User: The target is a leucine-rich repeat domain-containing protein from Prevotella: MIGCKYTFCRALTSVTIPNSVTTIKMQAFSACSALTSVTIPNSVTEIGDYAFSDCINITQISSEAVVPPICELKVFDGINKSKCKLIVPKNSLDAYKQADQWKDFL

The starting minibinder is: NQEEEDEEAIEKFEFFVEVIDGQVLSEEELDEFAEEFVEQTVEFMRELRERNPELARRFRRLQDKMVEKLRRRMGDRFDRYEPLLQ

The two are predicted to dock like this:
Amino acid sequence: MIGCKYTFCRALTSVTIPNSVTTIKMQAFSACSALTSVTIPNSVTEIGDYAFSDCINITQISSEAVVPPICELKVFDGINKSKCKLIVPKNSLDAYKQADQWKDFL
Amino acid sequence: NQEEEDEEAIEKFEFFVEVIDGQVLSEEELDEFAEEFVEQTVEFMRELRERNPELARRFRRLQDKMVEKLRRRMGDRFDRYEPLLQ
Repeated sequence: MIGCKYTFCRALTSVTIPNSVTTIKMQAFSACSALTSVTIPNSVTEIGDYAFSDCINITQISSEAVVPPICELKVFDGINKSKCKLIVPKNSLDAYKQADQWKDFL
Repeated sequence: NQEEEDEEAIEKFEFFVEVIDGQVLSEEELDEFAEEFVEQTVEFMRELRERNPELARRFRRLQDKMVEKLRRRMGDRFDRYEPLLQ
């Protein structure tokens, strides 16, 4: 899949996804290189293909989801996971350590 | 391929229309976002009208929603973009 030439996000350094969102759409934040942090609410259950791919400067992902959202294809591809802190609910850590793609941060 | 790429761009834009009201943006960030929005959506609409009028009508509704949201936040500063959004 060739990345979308329309990004809409070069001004976004942080994003808080509203509680009305249950699915983060495919490529929603693909190549958002200014993005350094994102907050994912408990309402999100699914994250689409490449949603955060090539967010090369993300250093923090805060998930409020008690159950790790299902990550489709290559959601976090291109993120430097050794420099990105994953913050999850206190009692969810074991679930995130076992969840595909989420576990790569831990 | 082309239709799939067009639908992916529309879905990405639709997501930004959905979430923009919840974002805290400085005036500089908002100006930069609006400039990027206008530049990219004018070009995309020009291409889409030729190859897929049905998708163009769908995209126009989303473009109108974002314009409404940006005008609300920017006031008269948005007026310079109105002629470009045809």

How does it sit on the target?

Model: The structures and all shifts in binding described here are predictions, not measurements. On the binder's first helix, F15, F16 and V19 cover a nonpolar patch including target L12, P18, V21 and F29. On its second, E36 and Q40 hydrogen-bond to the target backbone from T7 to R10, while binder E39 and E47 form salt bridges with target R10 and K5. Both helices meet target F8.

User: Can you tell me whether K12I, E18R, E35I and E39D together improve affinity?

Model: No, predicted affinity drops. Binder I12 loses lysine's hydrogen bond to the target Q27 backbone, and the shorter D39 loses the salt bridge to target R10. A new bond from binder R18 to target S20 apparently cannot compensate. The start remains the working design.

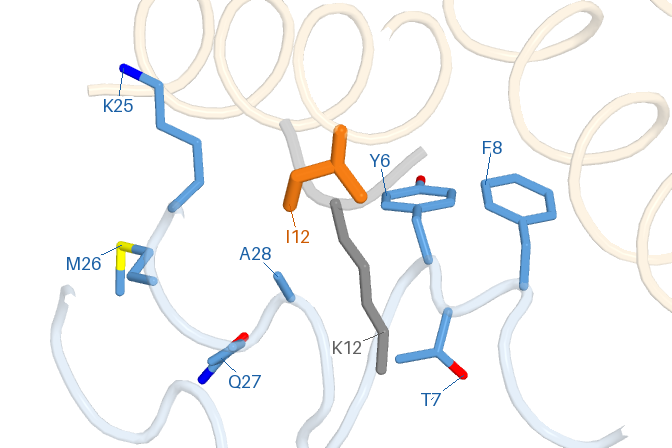
K12I near target Y6, Q27 and A28, with the old side chain gray, the new one orange and target residues blue. Only one of the repeated predictions is pictured each time, with dashes for its possible hydrogen bonds; the text follows the consensus of the predictions, so the two can differ.

User: Do E8W and E35Q strengthen the binder's hold?

Model: No, modelled binding stays roughly where it was. Binder E8 lies against target M1 and M26, whereas tryptophan, despite its size, keeps only M26. Binder position 35 makes no lasting contact either way. Neither change is kept.

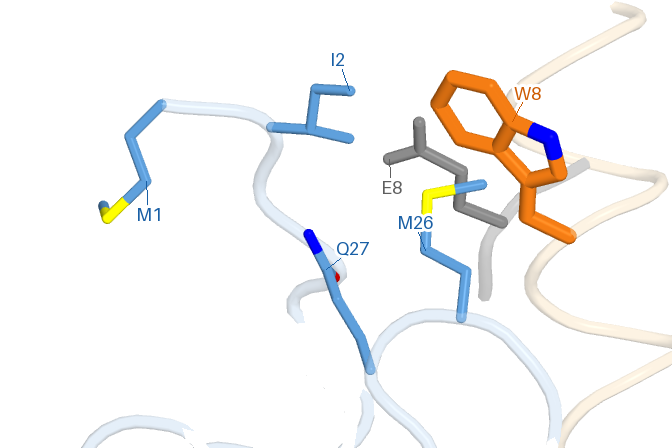
E8W near target M1 and M26.

User: If K12I were the only difference, would binding remain the same?

Model: Yes, it is predicted to stay about the same. Isoleucine gives up contacts with target T7, Q27 and A28, but binder A9 and F13 settle against target Y6, perhaps compensating. The earlier drop therefore probably involves the accompanying changes. Lysine stays.

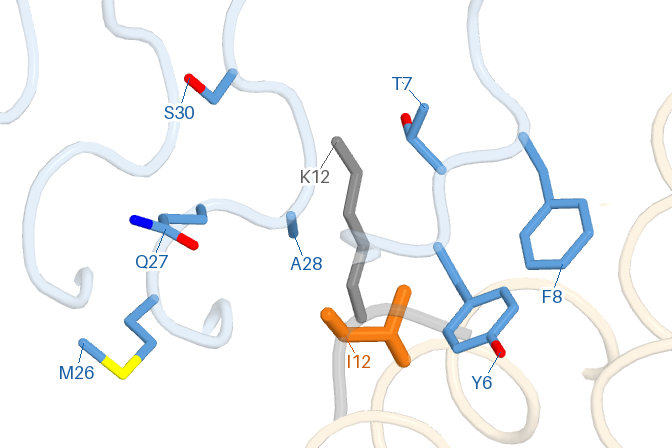
K12I near target Y6, T7, Q27 and A28.

User: E5L with V19L: keep or toss?

Model: Keep; predicted binding improves. Binder V19 touches target P18, while the longer leucine reaches target V15 and F29, plausibly filling the nonpolar patch better. Binder L5 has no stable contact, which points toward V19L without isolating it. Both enter the working design.

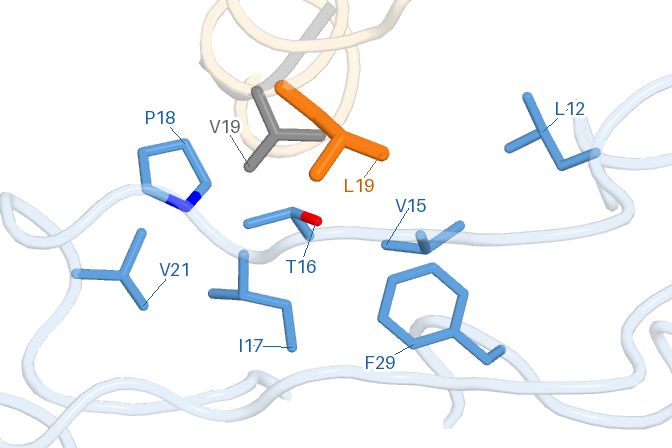
V19L among target V15, P18 and F29.

User: How would a variant carrying F16M and F37M fare?

Model: Likely on par with the working design, which stays as it is. Binder M16 touches target F8 and C9 but loses the ring's contacts with target L12 and F29. On the second helix, M37 gains target F8, so the packing may simply be redistributed.

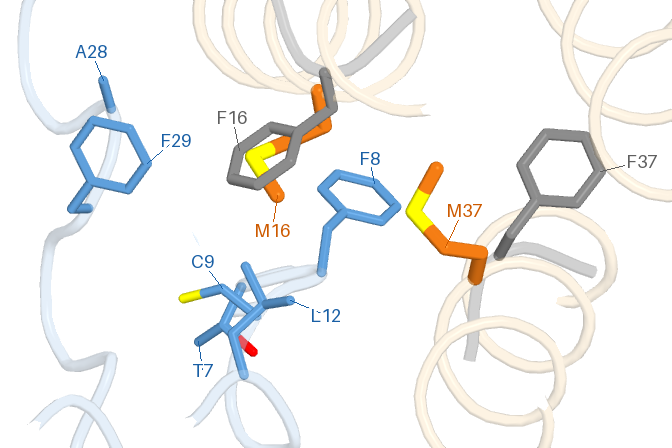
F16M and F37M around target F8, C9 and F29.

User: Do E36Y and E43Q improve affinity?

Model: No, computed affinity falls, so both are dropped. Binder E36 hydrogen-bonds to the backbone of target F8, C9 and R10; tyrosine lies against that loop but bonds only to its T7 backbone. Neutral binder Q43 also forfeits a salt bridge with target K5. Either loss could matter.

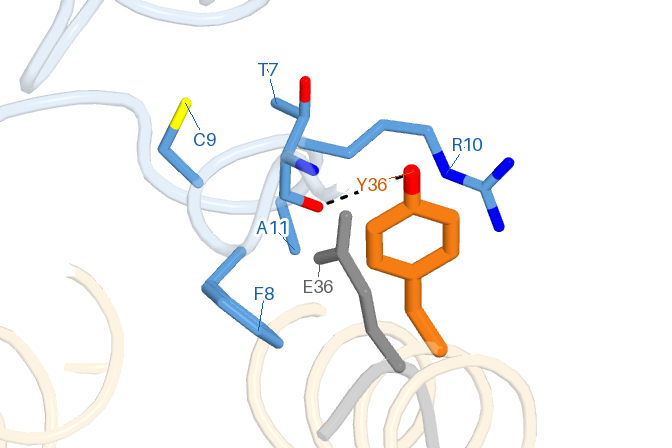
E36Y beside target T7, F8 and R10.

User: Does combining K12E, E29K, E35M and E36K tighten the hold?

Model: No, predicted binding gets far weaker, and the variant is discarded. No reliable bound arrangement emerges, so there are no new contacts to read. Reversing the charges at binder positions 12 and 36 may disrupt their bonds to the target backbone.

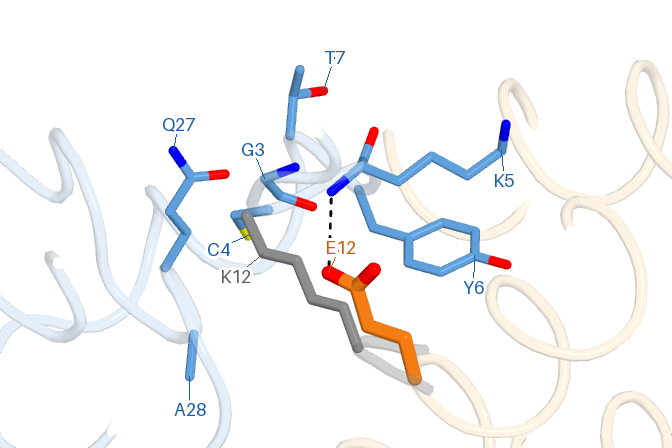
K12E with target Y6, T7 and Q27.

User: With E8L alone, would binding remain the same?

Model: No, it is expected to increase. Binder E8 only grazes target M1 and M26 in the working design, while leucine rests on target C4, and nearby binder L5 meets target I2. A nonpolar side chain seems to suit this end of the first helix, though tryptophan's earlier showing suggests shape matters too. E8L is kept.

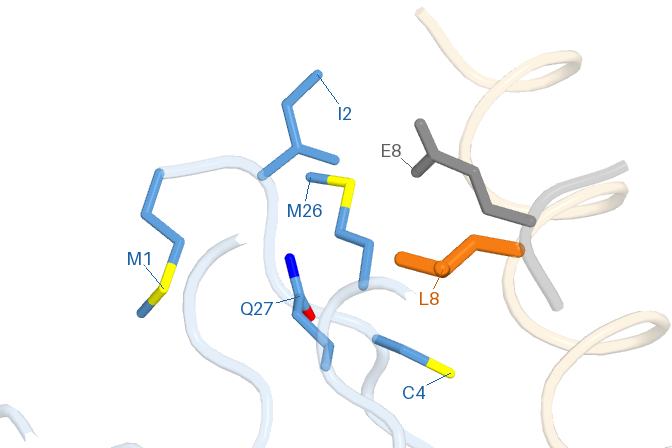
E8L near target M1, C4 and M26.

User: F16Y with E43V: keep or toss?

Model: Either; predicted binding is essentially unaffected, so the working design stands. Binder Y16 adds a hydrogen bond to the target A28 backbone but leaves target C9 and L12, and binder V43 cannot form the salt bridge to target K5. Gains and losses may cancel.

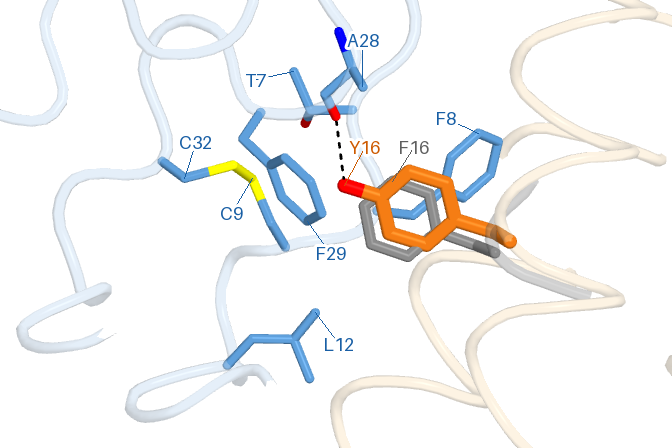
F16Y among target F8, A28 and F29.

User: Were the binder to carry F33K and E36F, how would it fare?

Model: Likely far worse, with no dependable placement on the target. Phenylalanine's ring cannot replace binder E36's hydrogen bonds, and binder K33 puts a charge where F33 skims nonpolar target F8 and A11. Both explanations are inferences, and neither change is kept.

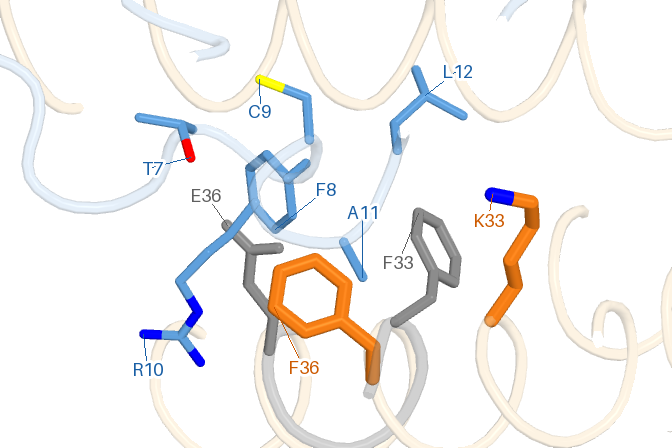
E36F and F33K with target F8, R10 and A11.

User: Does G22H improve affinity?

Model: No, predicted affinity is steady. Histidine at the end of the first helix reaches target P18, where glycine has no regular contact, but that touch seems to add little. Glycine stays.

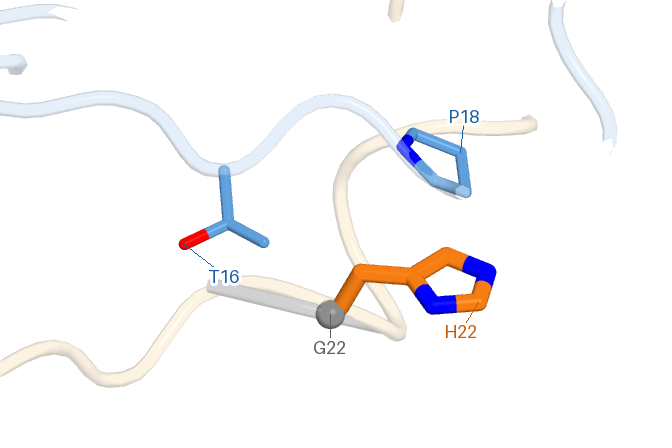
G22H near target T16 and P18.

User: Do F16M, E32A, F37M and Q40E strengthen the hold?

Model: Yes, they strengthen modelled binding, and all join the working design. Binder E40 retains glutamine's bonds to the target T7 and F8 backbone, and its negative charge adds a salt bridge with target R10. Both methionines touch target F8, while binder A32 only brushes target A11. The methionine pair makes little difference in the earlier variant, so Q40E is a plausible contributor, though it is not isolated.

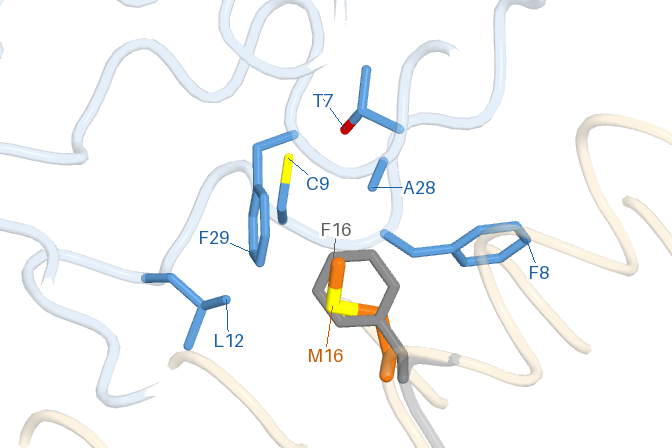
F16M among target F8, C9 and F29.

User: With E4I, F15Y, Q23E and E40R, would binding remain the same?

Model: No, it is predicted to decrease sharply. Binder R40 loses the backbone bonds and brings a positive charge close to target R10. Binder Y15 loses target V21 and F29, and binder E23 lets go of target V15 and T16, while binder I4 makes no steady contact. Repulsion and lost packing probably share the blame. None is kept.

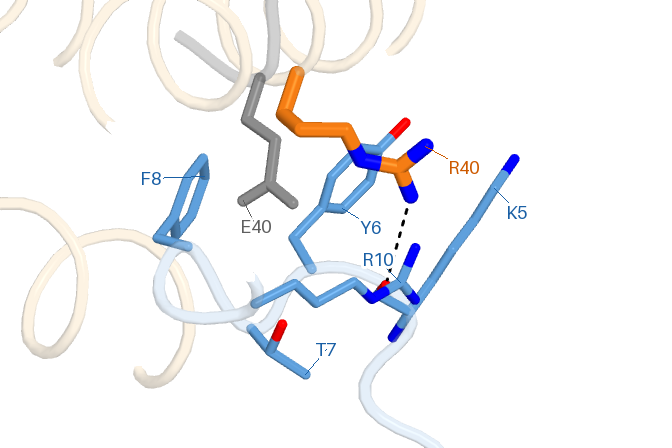
E40R near target Y6, F8 and R10.

User: A32L: keep or toss?

Model: Either; computed binding hardly moves. Leucine, like alanine, only skims target A11 from the second helix, so its extra bulk seems to find no use. Alanine stays.

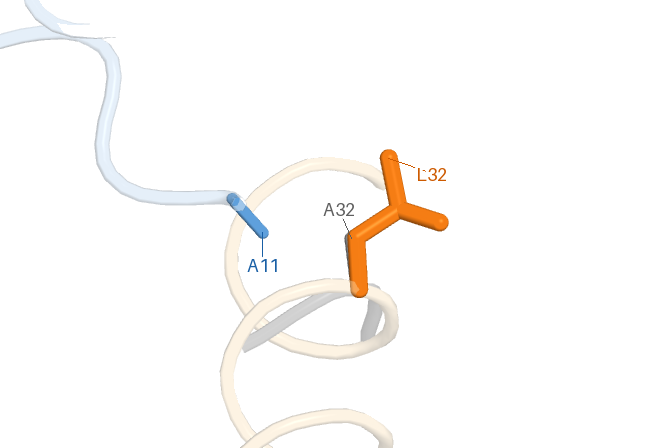
A32L beside target A11.

User: How would a variant with L5E, E29Q, E40L and F44L fare?

Model: Likely level with the working design, so it is not adopted. Binder L40 still lies against target Y6 and F8 but loses glutamate's polar bonds. Binder Q29 keeps the bond to target T13, L44 stays on target Y6, and E5 meets target G3. Fresh packing by binder L8 and A9 may offset the losses.

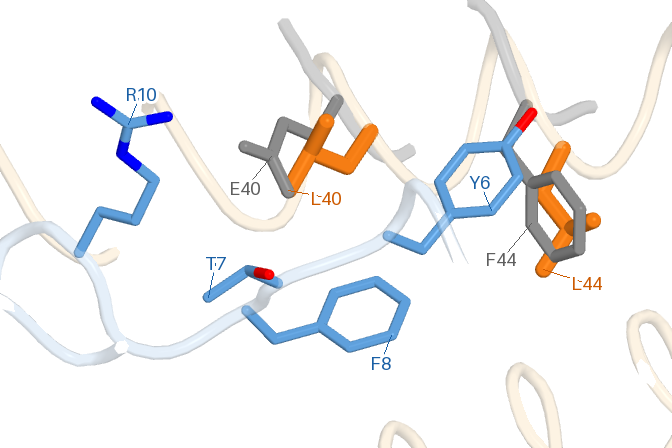
E40L and F44L near target Y6 and F8.

User: Can you tell me whether E36Q and E40A improve affinity?

Model: No, predicted affinity drops steeply, and both are rejected. Binder Q36 still bonds to the target backbone, but the small A40 keeps only its contact with target F8. Both salt bridges to target R10 vanish, and these combined losses may loosen the second helix's grip.

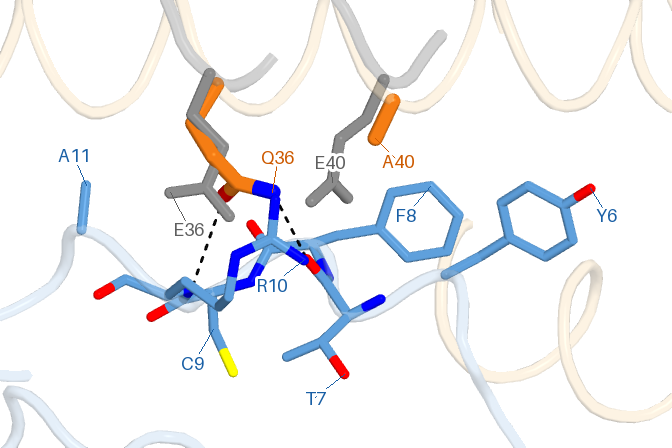
E36Q and E40A along target Y6, F8 and R10.

User: Do L5A and E40I strengthen the hold?

Model: No, modelled binding gets much weaker, so neither is kept. Binder position 5 is marginal before and after, while I40 touches target Y6 and F8 without glutamate's polar bonds. The leucine variant tolerates that same loss, so contacts alone don't explain this. Isoleucine's branching near the backbone may suit the helix less, or the accompanying changes may decide it.

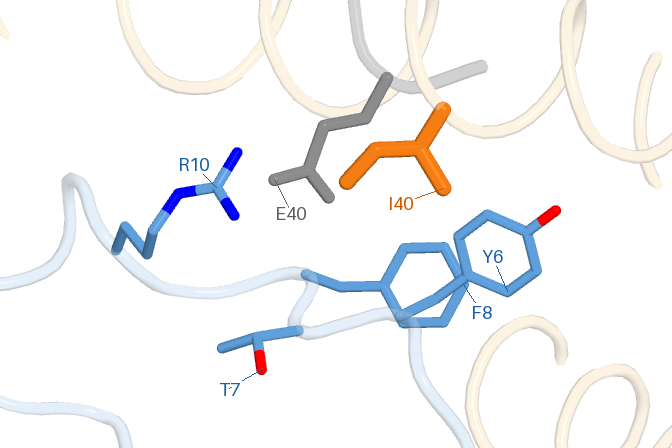
E40I near target Y6, F8 and R10.

User: If E36N and L70F were the only differences, would binding remain the same?

Model: No, it is predicted to increase, and both are carried forward. The shorter, neutral binder N36 gives up the salt bridge to target R10 but hydrogen-bonds to the backbone of target C9 and R10, and binder E40 gains a bond to target T7. Position 70, on the third helix, has no regular target contact with either side chain, though it might affect the fold. Their contributions can't be separated.

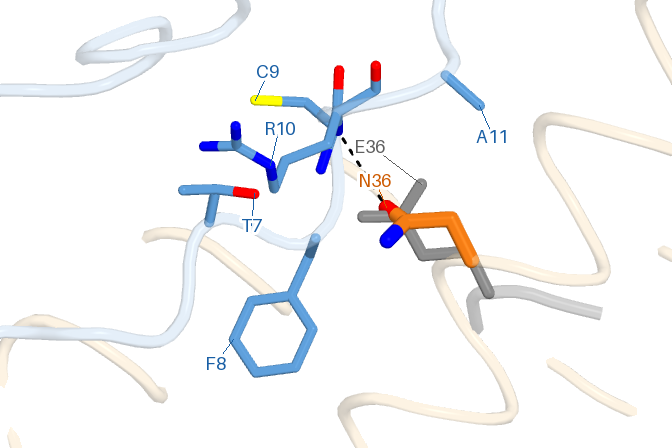
E36N beside target C9 and R10.

User: L19N with F33I: keep or toss?

Model: Toss; predicted binding worsens greatly. Polar binder N19 keeps target P18 but loses leucine's contacts with target V15 and F29. Binder I33 retains target L12 and adds target A11, so uncovering the nonpolar patch seems the likelier cause.

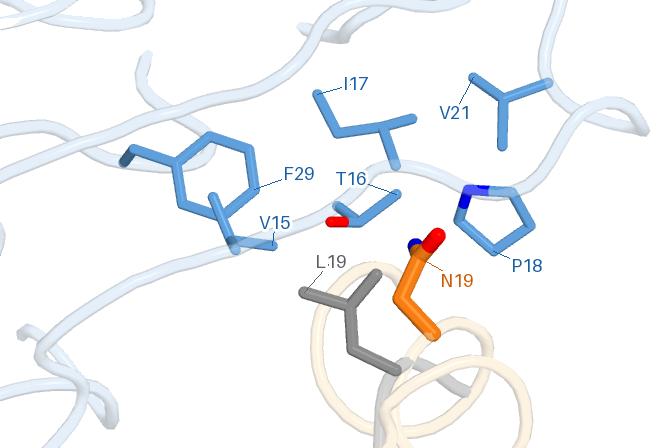
L19N among target V15, P18 and F29.

User: Which design comes out best overall?

Model: The one carrying E5L, E8L, F16M, V19L, E32A, E36N, F37M, Q40E and L70F. It has a confidently modelled interface and is predicted to bind far better than the start.

Its sequence is: NQEELDELAIEKFEFMVELIDGQVLSEEELDAFAENMVEETVEFMRELRERNPELARRFRRLQDKMVEKFRRRMGDRFDRYEPLLQ

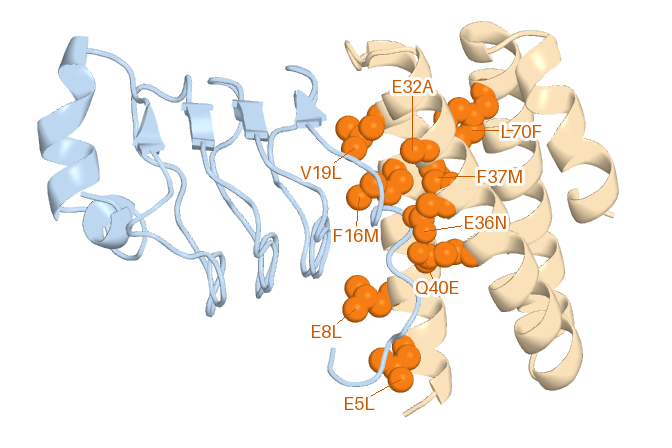
The final complex, with the target pale blue, the binder pale orange and side chains that differ from the start as orange spheres.

User: What does this target want from a binder?

Model: The predictions favor nonpolar side chains along the first helix: leucine at 8 near the target's N-terminus, and F15, M16 and L19 around target F29. Binder position 16 also accepts aromatic rings. Of the retained changes, only E8L shows its benefit alone.

On the second helix, they favor compact hydrogen-bonding side chains facing the target backbone from T7 to R10, with asparagine or glutamate at 36 and glutamate at 40, although leucine at 40 is tolerated in one combination. Around these, binder M37 and F44 cover target F8 and Y6.

They disfavor aromatic rings or lysine at binder position 36, arginine, alanine or isoleucine at 40, and asparagine at 19, each seen only alongside other changes. Extra bulk at the binder's peripheral positions 22 and 32 brings no predicted gain.